# Side-chain changes in a nanobody designed against an Agathobacter rectalis DUF3848 domain-containing protein

Target sequence: MDENVIEIKKQVRKVIELLEQRIILEPNRPILKTLYDRYMKAEEIISSNEDISKIMISGGCRAYLDAFSDYMNPLLGEMDKAEKMLSNLKK

Starting nanobody, numbered sequentially along the chain: QVQLVESGGGLVQAGGSLRLSCAASGRTSNIKAIGWFRQAPGKEREIVGAILSSDGSTYYADSVRGRVTISRDYAQNTVYLQMNSLKPEDTAVYYCAAVVKVRAGSTDPLELYQYWGQGTQVTVSS

Predicted complex (target, then binder):
Amino acid sequence: MDENVIEIKKQVRKVIELLEQRIILEPNRPILKTLYDRYMKAEEIISSNEDISKIMISGGCRAYLDAFSDYMNPLLGEMDKAEKMLSNLKK
Amino acid sequence: QVQLVESGGGLVQAGGSLRLSCAASGRTSNIKAIGWFRQAPGKEREIVGAILSSDGSTYYADSVRGRVTISRDYAQNTVYLQMNSLKPEDTAVYYCAAVVKVRAGSTDPLELYQYWGQGTQVTVSS
């Protein structure tokens, strides 16, 4: 298995775990569910060996910052890493 | 399968305090969070607060913020709701509930929680 694919799968799982915690702690914030659904689909695409061009996590950091102002939040940082890994893998 | 049993409800004078307990049994290692909810007569069930199993982080609804504290005893699989400065409007049946799996597509806080206790009555007299 491609080392880069292994690494992005791990990063996507890490983001999913943080999103689960945030959804439980902030149940009335729909954007967290939207991001969660995107990352769950990303994990499914990677695990099923589907075309990675179908992964739709890009723009998630922007969507987060439109709803939240905590720039140092670990969730934001981990999403940024995942988006960069995906961008590199597509090239 | 997780079972939850609440205890500690009762009658208390306004301004008083009460501590509720939620004892969990069964497959408790699968619990991701315990939440407290309440339902007053003629009203919808609402979240009071929650505590994560992973790191003990807590959430409190605005209506109770500053008056309640959620804590846990890992050895006894028990979560507590400490309520202070109680008001007559806090009169309700209080439920504990557990999250085992977060599911895509649910936006309703009540649907995040798969397992529920039977409830304990809290009555705050003026």

All structures and binding effects below are model predictions, and none was measured.

## 1. Candidate S57R/T107N

In the starting nanobody, Ser57 of CDR2 rested against target Leu25, while Thr107 of CDR3 grazed target Pro27 and Lys33. Computed binding went up, and this candidate became the incumbent. Arg57 kept the Leu25 contact and added a hydrogen bond to target Gln21, and Asn107 met target Pro30. Arginine's long stem and polar tip probably suited these neighboring nonpolar and polar groups, although either change could have contributed.

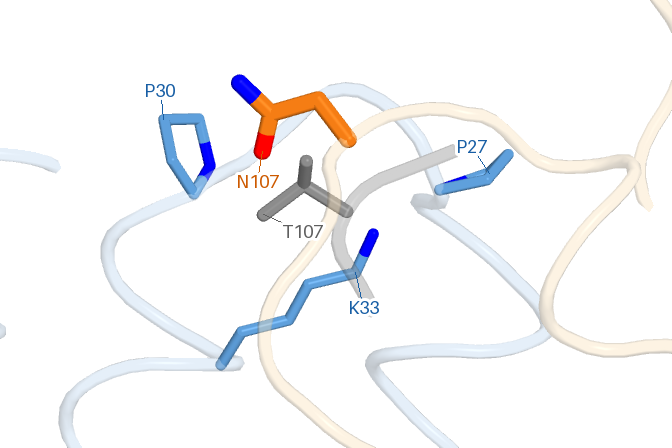
T107N near target Pro27, Pro30 and Lys33, with the old side chain in gray, the new one in orange and target residues in blue. Only one of the repeated predictions is pictured each time, with dashes for its possible hydrogen bonds; only those that persist from model to model count as bonds in the text.

## 2. Candidate A50W/S54V

Within CDR2, Ala50 lay at the edge of target Ile24, and Ser54 hydrogen-bonded to target Gln21. The pair was computed to be strongly unfavorable. Trp50 reached target Leu25, but binder Arg57 and Tyr59 lost that residue, and Tyr59 also left target Pro27. The bulky indole may have displaced its neighbors, while Val54 touched Gln21 without a hydroxyl to bond to it.

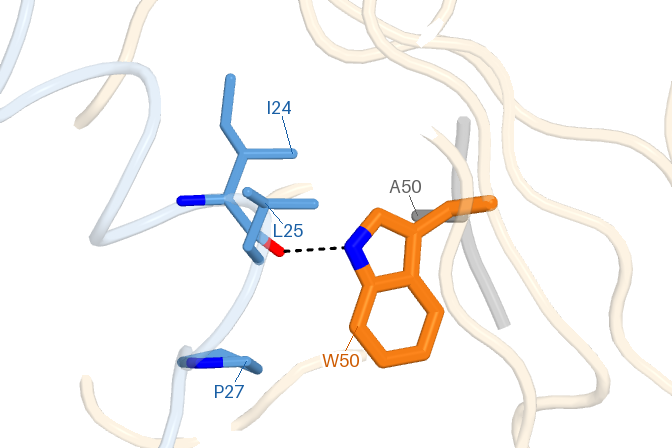
A50W beside target Ile24, Leu25 and Pro27.

## 3. Candidate V99N/V102N

Both changes fell in CDR3. Val99 only brushed target Ile24, whereas Val102 lay against target Glu20, Ile23, Ile24 and Tyr36 and made a backbone hydrogen bond to Tyr36. Computed binding went down sharply, and no reliable binding geometry emerged. Polar amides were probably poor partners for this largely hydrophobic surface.

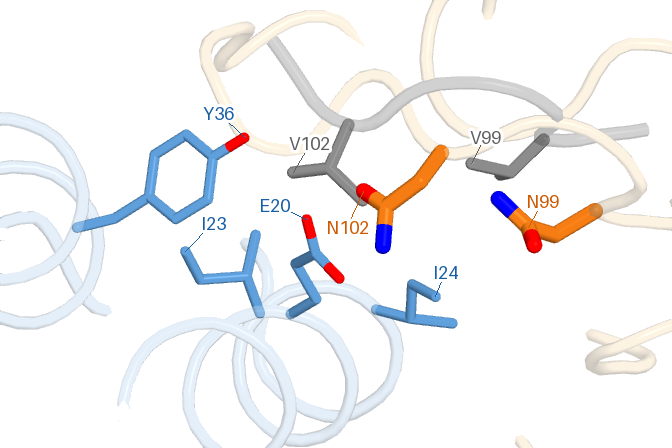
V102N and V99N with target Glu20, Ile23, Ile24 and Tyr36.

## 4. Candidate T58R/V102Y

Thr58 in CDR2 had marginal contact with target Leu25, and Val102 occupied the patch around target Ile24. The combination was computed to be unfavorable. Arg58 remained peripheral, while Tyr102 kept target Glu20, Ile23 and Tyr36 but lost Ile24 and the backbone hydrogen bond. The salt bridge from binder Lys32 to Glu20 also disappeared, suggesting that the phenol fitted only with some rearrangement.

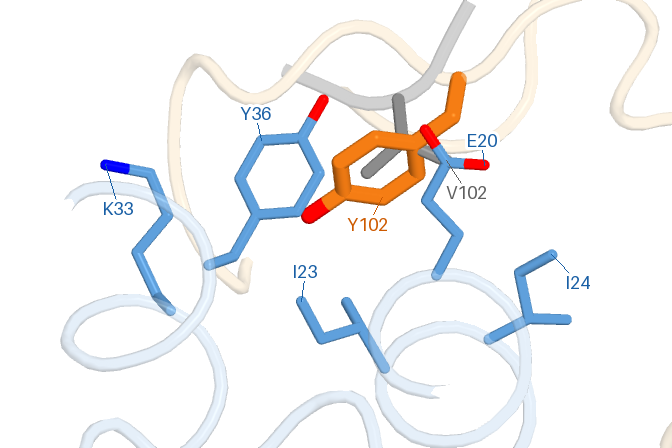
V102Y among target Glu20, Ile23, Ile24, Lys33 and Tyr36.

## 5. Candidate N107Y/Y113I

In CDR3, Asn107 touched target Pro30, and Tyr113 skimmed target Ile24. Computed binding went down steeply. Tyr107 contacted both Pro30 and target Lys33, but Ile113 made no stable contact, and binder Tyr59 left target Pro27. These small differences hardly explained so large a drop, and Tyr113 may have been supporting the loop's shape.

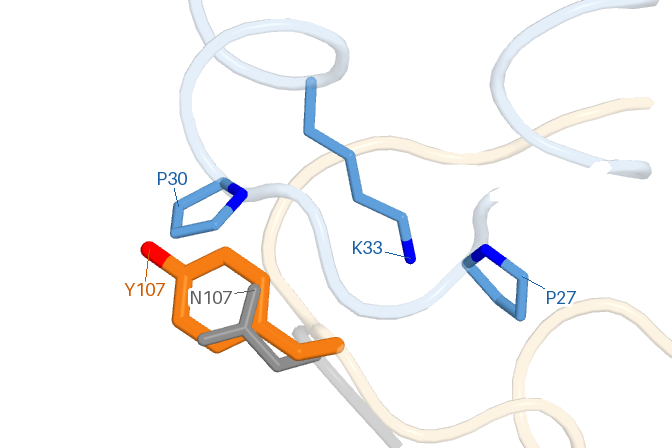
N107Y near target Pro27, Pro30 and Lys33.

## 6. Candidate V99P/Y113A

Val99 and Tyr113, at opposite ends of CDR3, each made only glancing contact with target Ile24. Replacing them was computed to be highly unfavorable, and the nanobody could not be placed with confidence. Proline restricts the backbone and alanine removes an entire ring, so either could have disturbed the base of the loop.

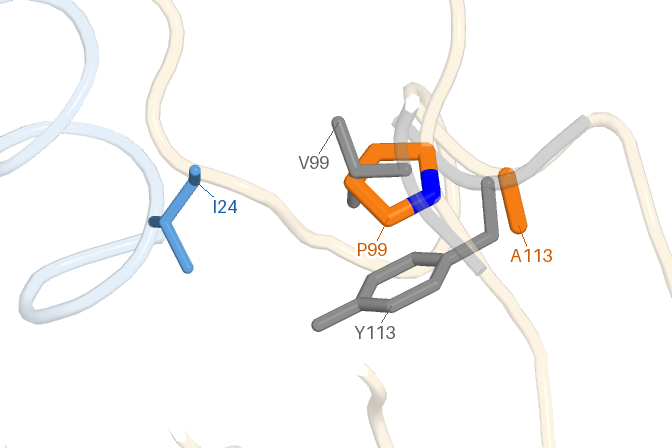
V99P and Y113A near target Ile24, overlaid on the incumbent's pose.

## 7. Candidate K32Y/Y59F

Lys32 in CDR1 formed a salt bridge with target Glu20, and Tyr59 in CDR2 covered target Leu25 and Pro27. Computed binding went down. Tyr32 lay against target Ile24 instead, and Phe59 touched Leu25 and target Glu26. Binder Ser54 and Val102 both lost their hydrogen bonds. New packing elsewhere apparently failed to offset the missing polar interactions.

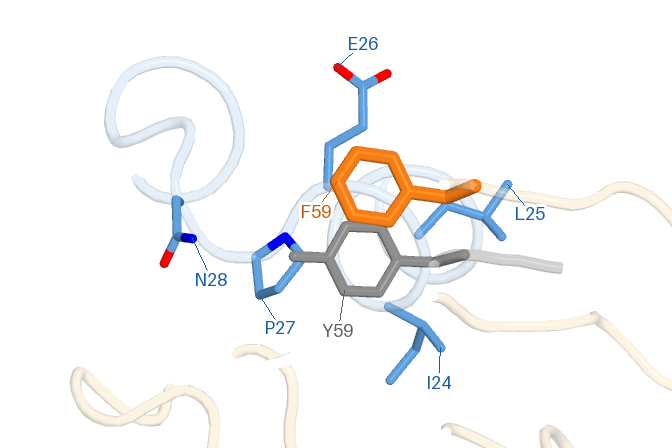
Y59F beside target Ile24, Leu25, Glu26, Pro27 and Asn28.

## 8. Candidate R57S/A104G

Arg57 engaged target Gln21 and Leu25, while Ala104 in CDR3 sat against target Tyr36. Shortening both was computed to be unfavorable. Ser57 retained Leu25 but lost the Gln21 hydrogen bond, and Gly104 only grazed target Tyr36 and Asp37. Each change weakened an interaction, so both may have contributed.

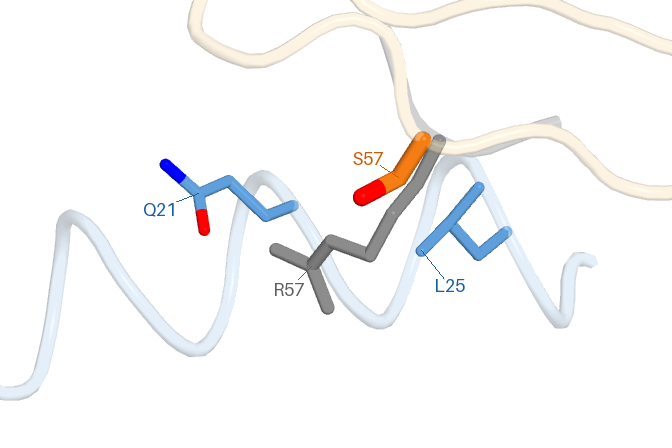
R57S with target Gln21 and Leu25.

## 9. Candidate Y59S/V102F

Tyr59 lay over target Leu25 and Pro27, and Val102 contacted target Glu20, Ile23, Ile24 and Tyr36. Computed binding went up, making this the new incumbent. Ser59 still touched Leu25 and now hydrogen-bonded to its backbone. Phe102 kept all four partners, perhaps covering them more fully with its nonpolar ring. Together these features apparently outweighed the loss of the backbone bond to Tyr36, binder Lys32's salt bridge and binder Leu112's packing against Ile23.

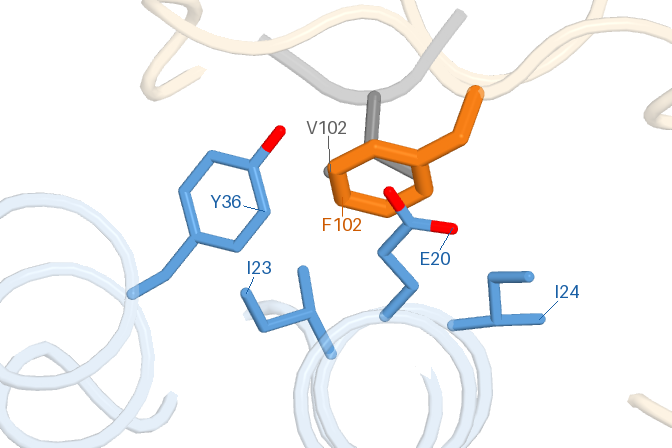
V102F among target Glu20, Ile23, Ile24 and Tyr36.

## 10. Candidate A50L/F102N

Ala50 lightly touched target Ile24 and Leu25, while Phe102 spanned target Glu20, Ile23, Ile24 and Tyr36. Computed binding went down by a wide margin. Asn102 hydrogen-bonded to the Glu20 backbone but abandoned the three hydrophobic partners, a likely source of the loss. Leu50 pressed against Ile24, and binder Ser59 detached from Leu25, again suggesting crowding by a larger residue at position 50.

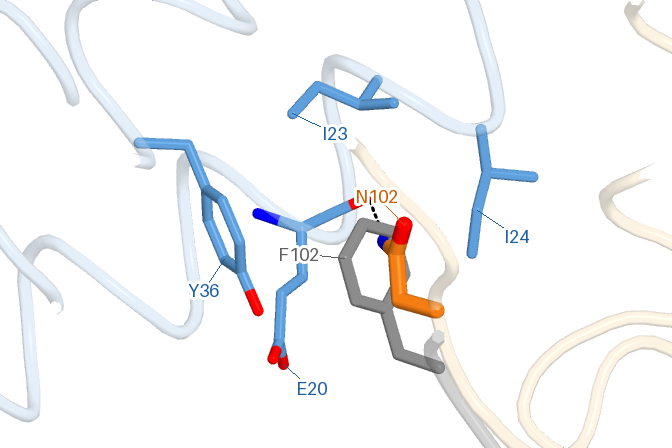
F102N with target Glu20, Ile23, Ile24 and Tyr36.

## 11. Candidate L52S/L112I

Leu52 in CDR2 nestled against target Gln21, Ile24 and Leu25, and Leu112 in CDR3 brushed target Ile23, Ile24 and Pro27. These changes were computed to be unfavorable. Ile112 made the same light contacts, but Ser52 scarcely reached Leu25, and binder Ser54 and Arg57 lost their hydrogen bonds to Gln21. Leucine's hydrophobic bulk had probably helped seat CDR2 on the target helix.

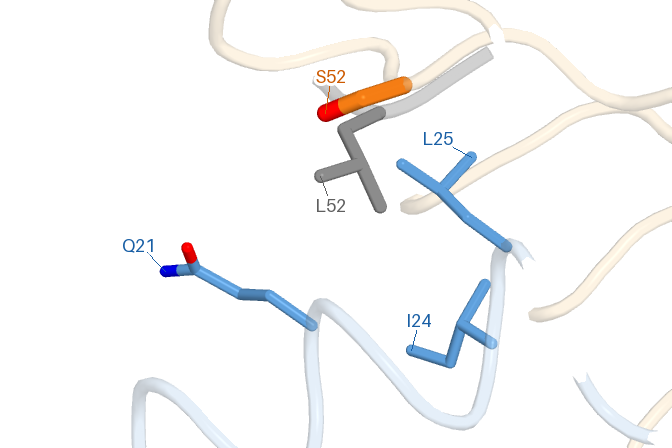
L52S beside target Gln21, Ile24 and Leu25.

## 12. Candidate L52R/P109L

Leu52 contacted target Gln21, Ile24 and Leu25, while Pro109 in CDR3 rested on target Pro27. Computed binding went down drastically, leaving no dependable model of the complex. A charge against the two aliphatic target residues was a plausible cause, though an effect of Leu109 could not be excluded.

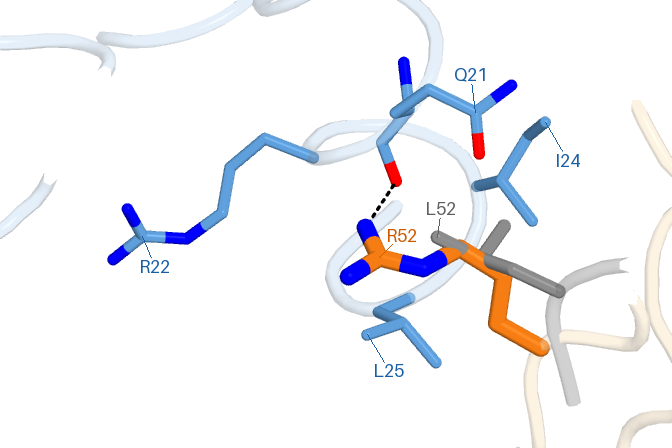
L52R near target Gln21, Arg22, Ile24 and Leu25.

## 13. Candidate T58M/F102Y

Thr58 sat at the margin of target Leu25, and Phe102 covered target Glu20, Ile23, Ile24 and Tyr36. The result was computed to be unfavorable. Met58 stayed marginal and Tyr102 kept all four contacts, but binder Ala33 left Ile24 and binder Ser54 lost its bond to target Gln21. The added hydroxyl may have shifted the fit, although both Tyr102 candidates also changed position 58.

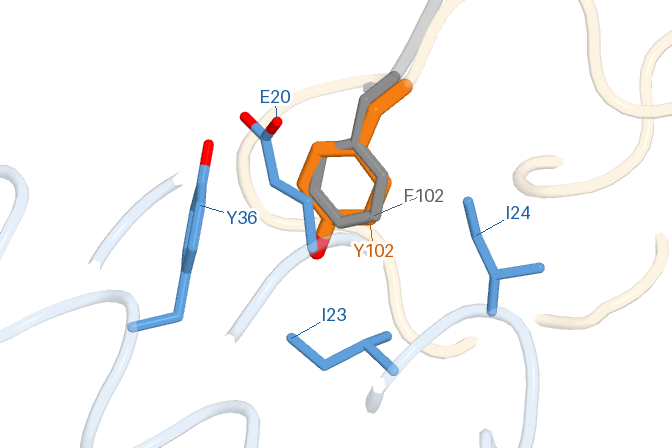
F102Y among target Glu20, Ile23, Ile24 and Tyr36.

## 14. Candidate G105H/Y113S

In CDR3, Gly105 just reached target Lys33, and Tyr113 just reached target Ile24. The pair was computed to be very unfavorable, with no trustworthy placement of the nanobody. As with the earlier replacements of Tyr113, the loop may have lost structural support. Histidine might also have blocked a turn that glycine allowed.

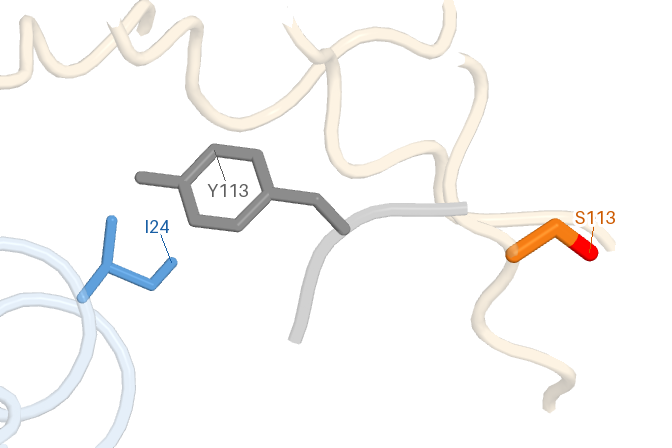
Y113S near target Ile24, overlaid on the incumbent's pose.

## 15. Candidate L52Y/R57S

Leu52 touched target Gln21, Ile24 and Leu25, and Arg57 bridged Gln21 and Leu25. Computed binding went down. Tyr52 kept all three partners, and binder Ser57 and Asp55 hydrogen-bonded to Gln21, whereas Ser54 no longer did. Position 57 lost Leu25, and binder Ala33 lost Ile24. A flat ring and a short serine may have fitted the helix less closely than leucine and arginine.

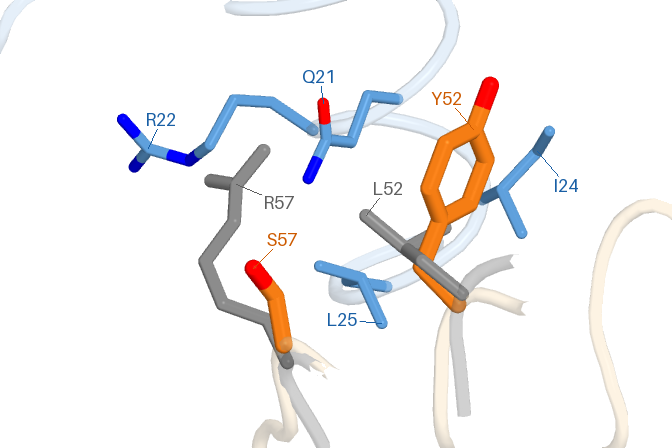
L52Y and R57S with target Gln21, Arg22, Ile24 and Leu25.

## 16. Candidate K32R/P109V

Lys32 no longer had a stable target contact in the incumbent, and Pro109 lay against target Pro27. The changes were computed to be favorable and were carried forward. Arg32 formed salt bridges with both target Glu17 and Glu20, while Val109 preserved the Pro27 contact. The broad guanidinium group spanning two acids probably helped, although neither change was tested alone.

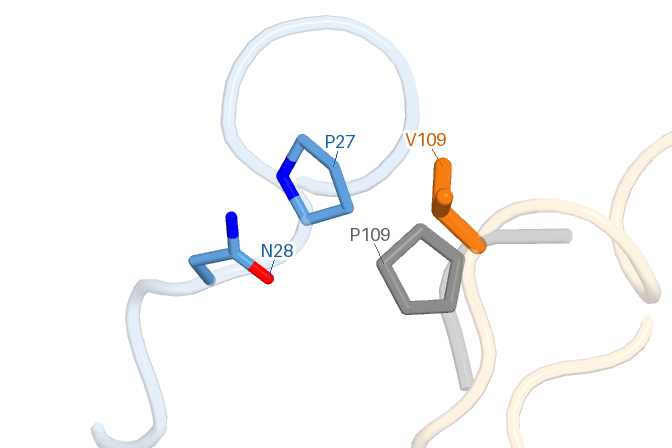
P109V beside target Pro27 and Asn28.

## Resulting design

The best design, K32R/S57R/Y59S/V102F/T107N/P109V, combined candidates 1, 9 and 16. Its computed binding was far above that of the starting nanobody, and its interface was predicted with confidence.

Final sequence: QVQLVESGGGLVQAGGSLRLSCAASGRTSNIRAIGWFRQAPGKEREIVGAILSSDGRTSYADSVRGRVTISRDYAQNTVYLQMNSLKPEDTAVYYCAAVVKFRAGSNDVLELYQYWGQGTQVTVSS

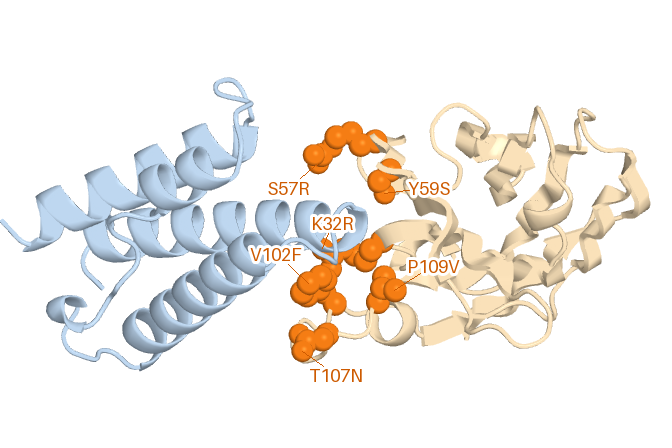
The final complex, with the target in pale blue, the nanobody in pale orange and side chains that differ from the start as orange spheres.

## What the predictions favored at this target

The predictions favored nonpolar cover for target Ile23, Ile24, Leu25 and Tyr36, supplied chiefly by binder Leu52 and Phe102 and supplemented by Ala33 and Ala104. A compact valine or proline at binder position 109 suited target Pro27. Around this core, they favored binder Arg32 opposite target Glu17 and Glu20, binder Ser54 and Arg57 bonding to target Gln21, and binder Ser59 bonding to the backbone of target Leu25.

Because changes came in pairs, individual preferences remained inferences. On the binder, the predictions argued against enlarging Ala50, replacing Leu52 with serine, arginine or tyrosine, shortening Arg57, and placing asparagine or tyrosine at position 102. They also favored keeping Val99 and Tyr113: despite their light contacts, every candidate that altered either showed a large drop in computed binding.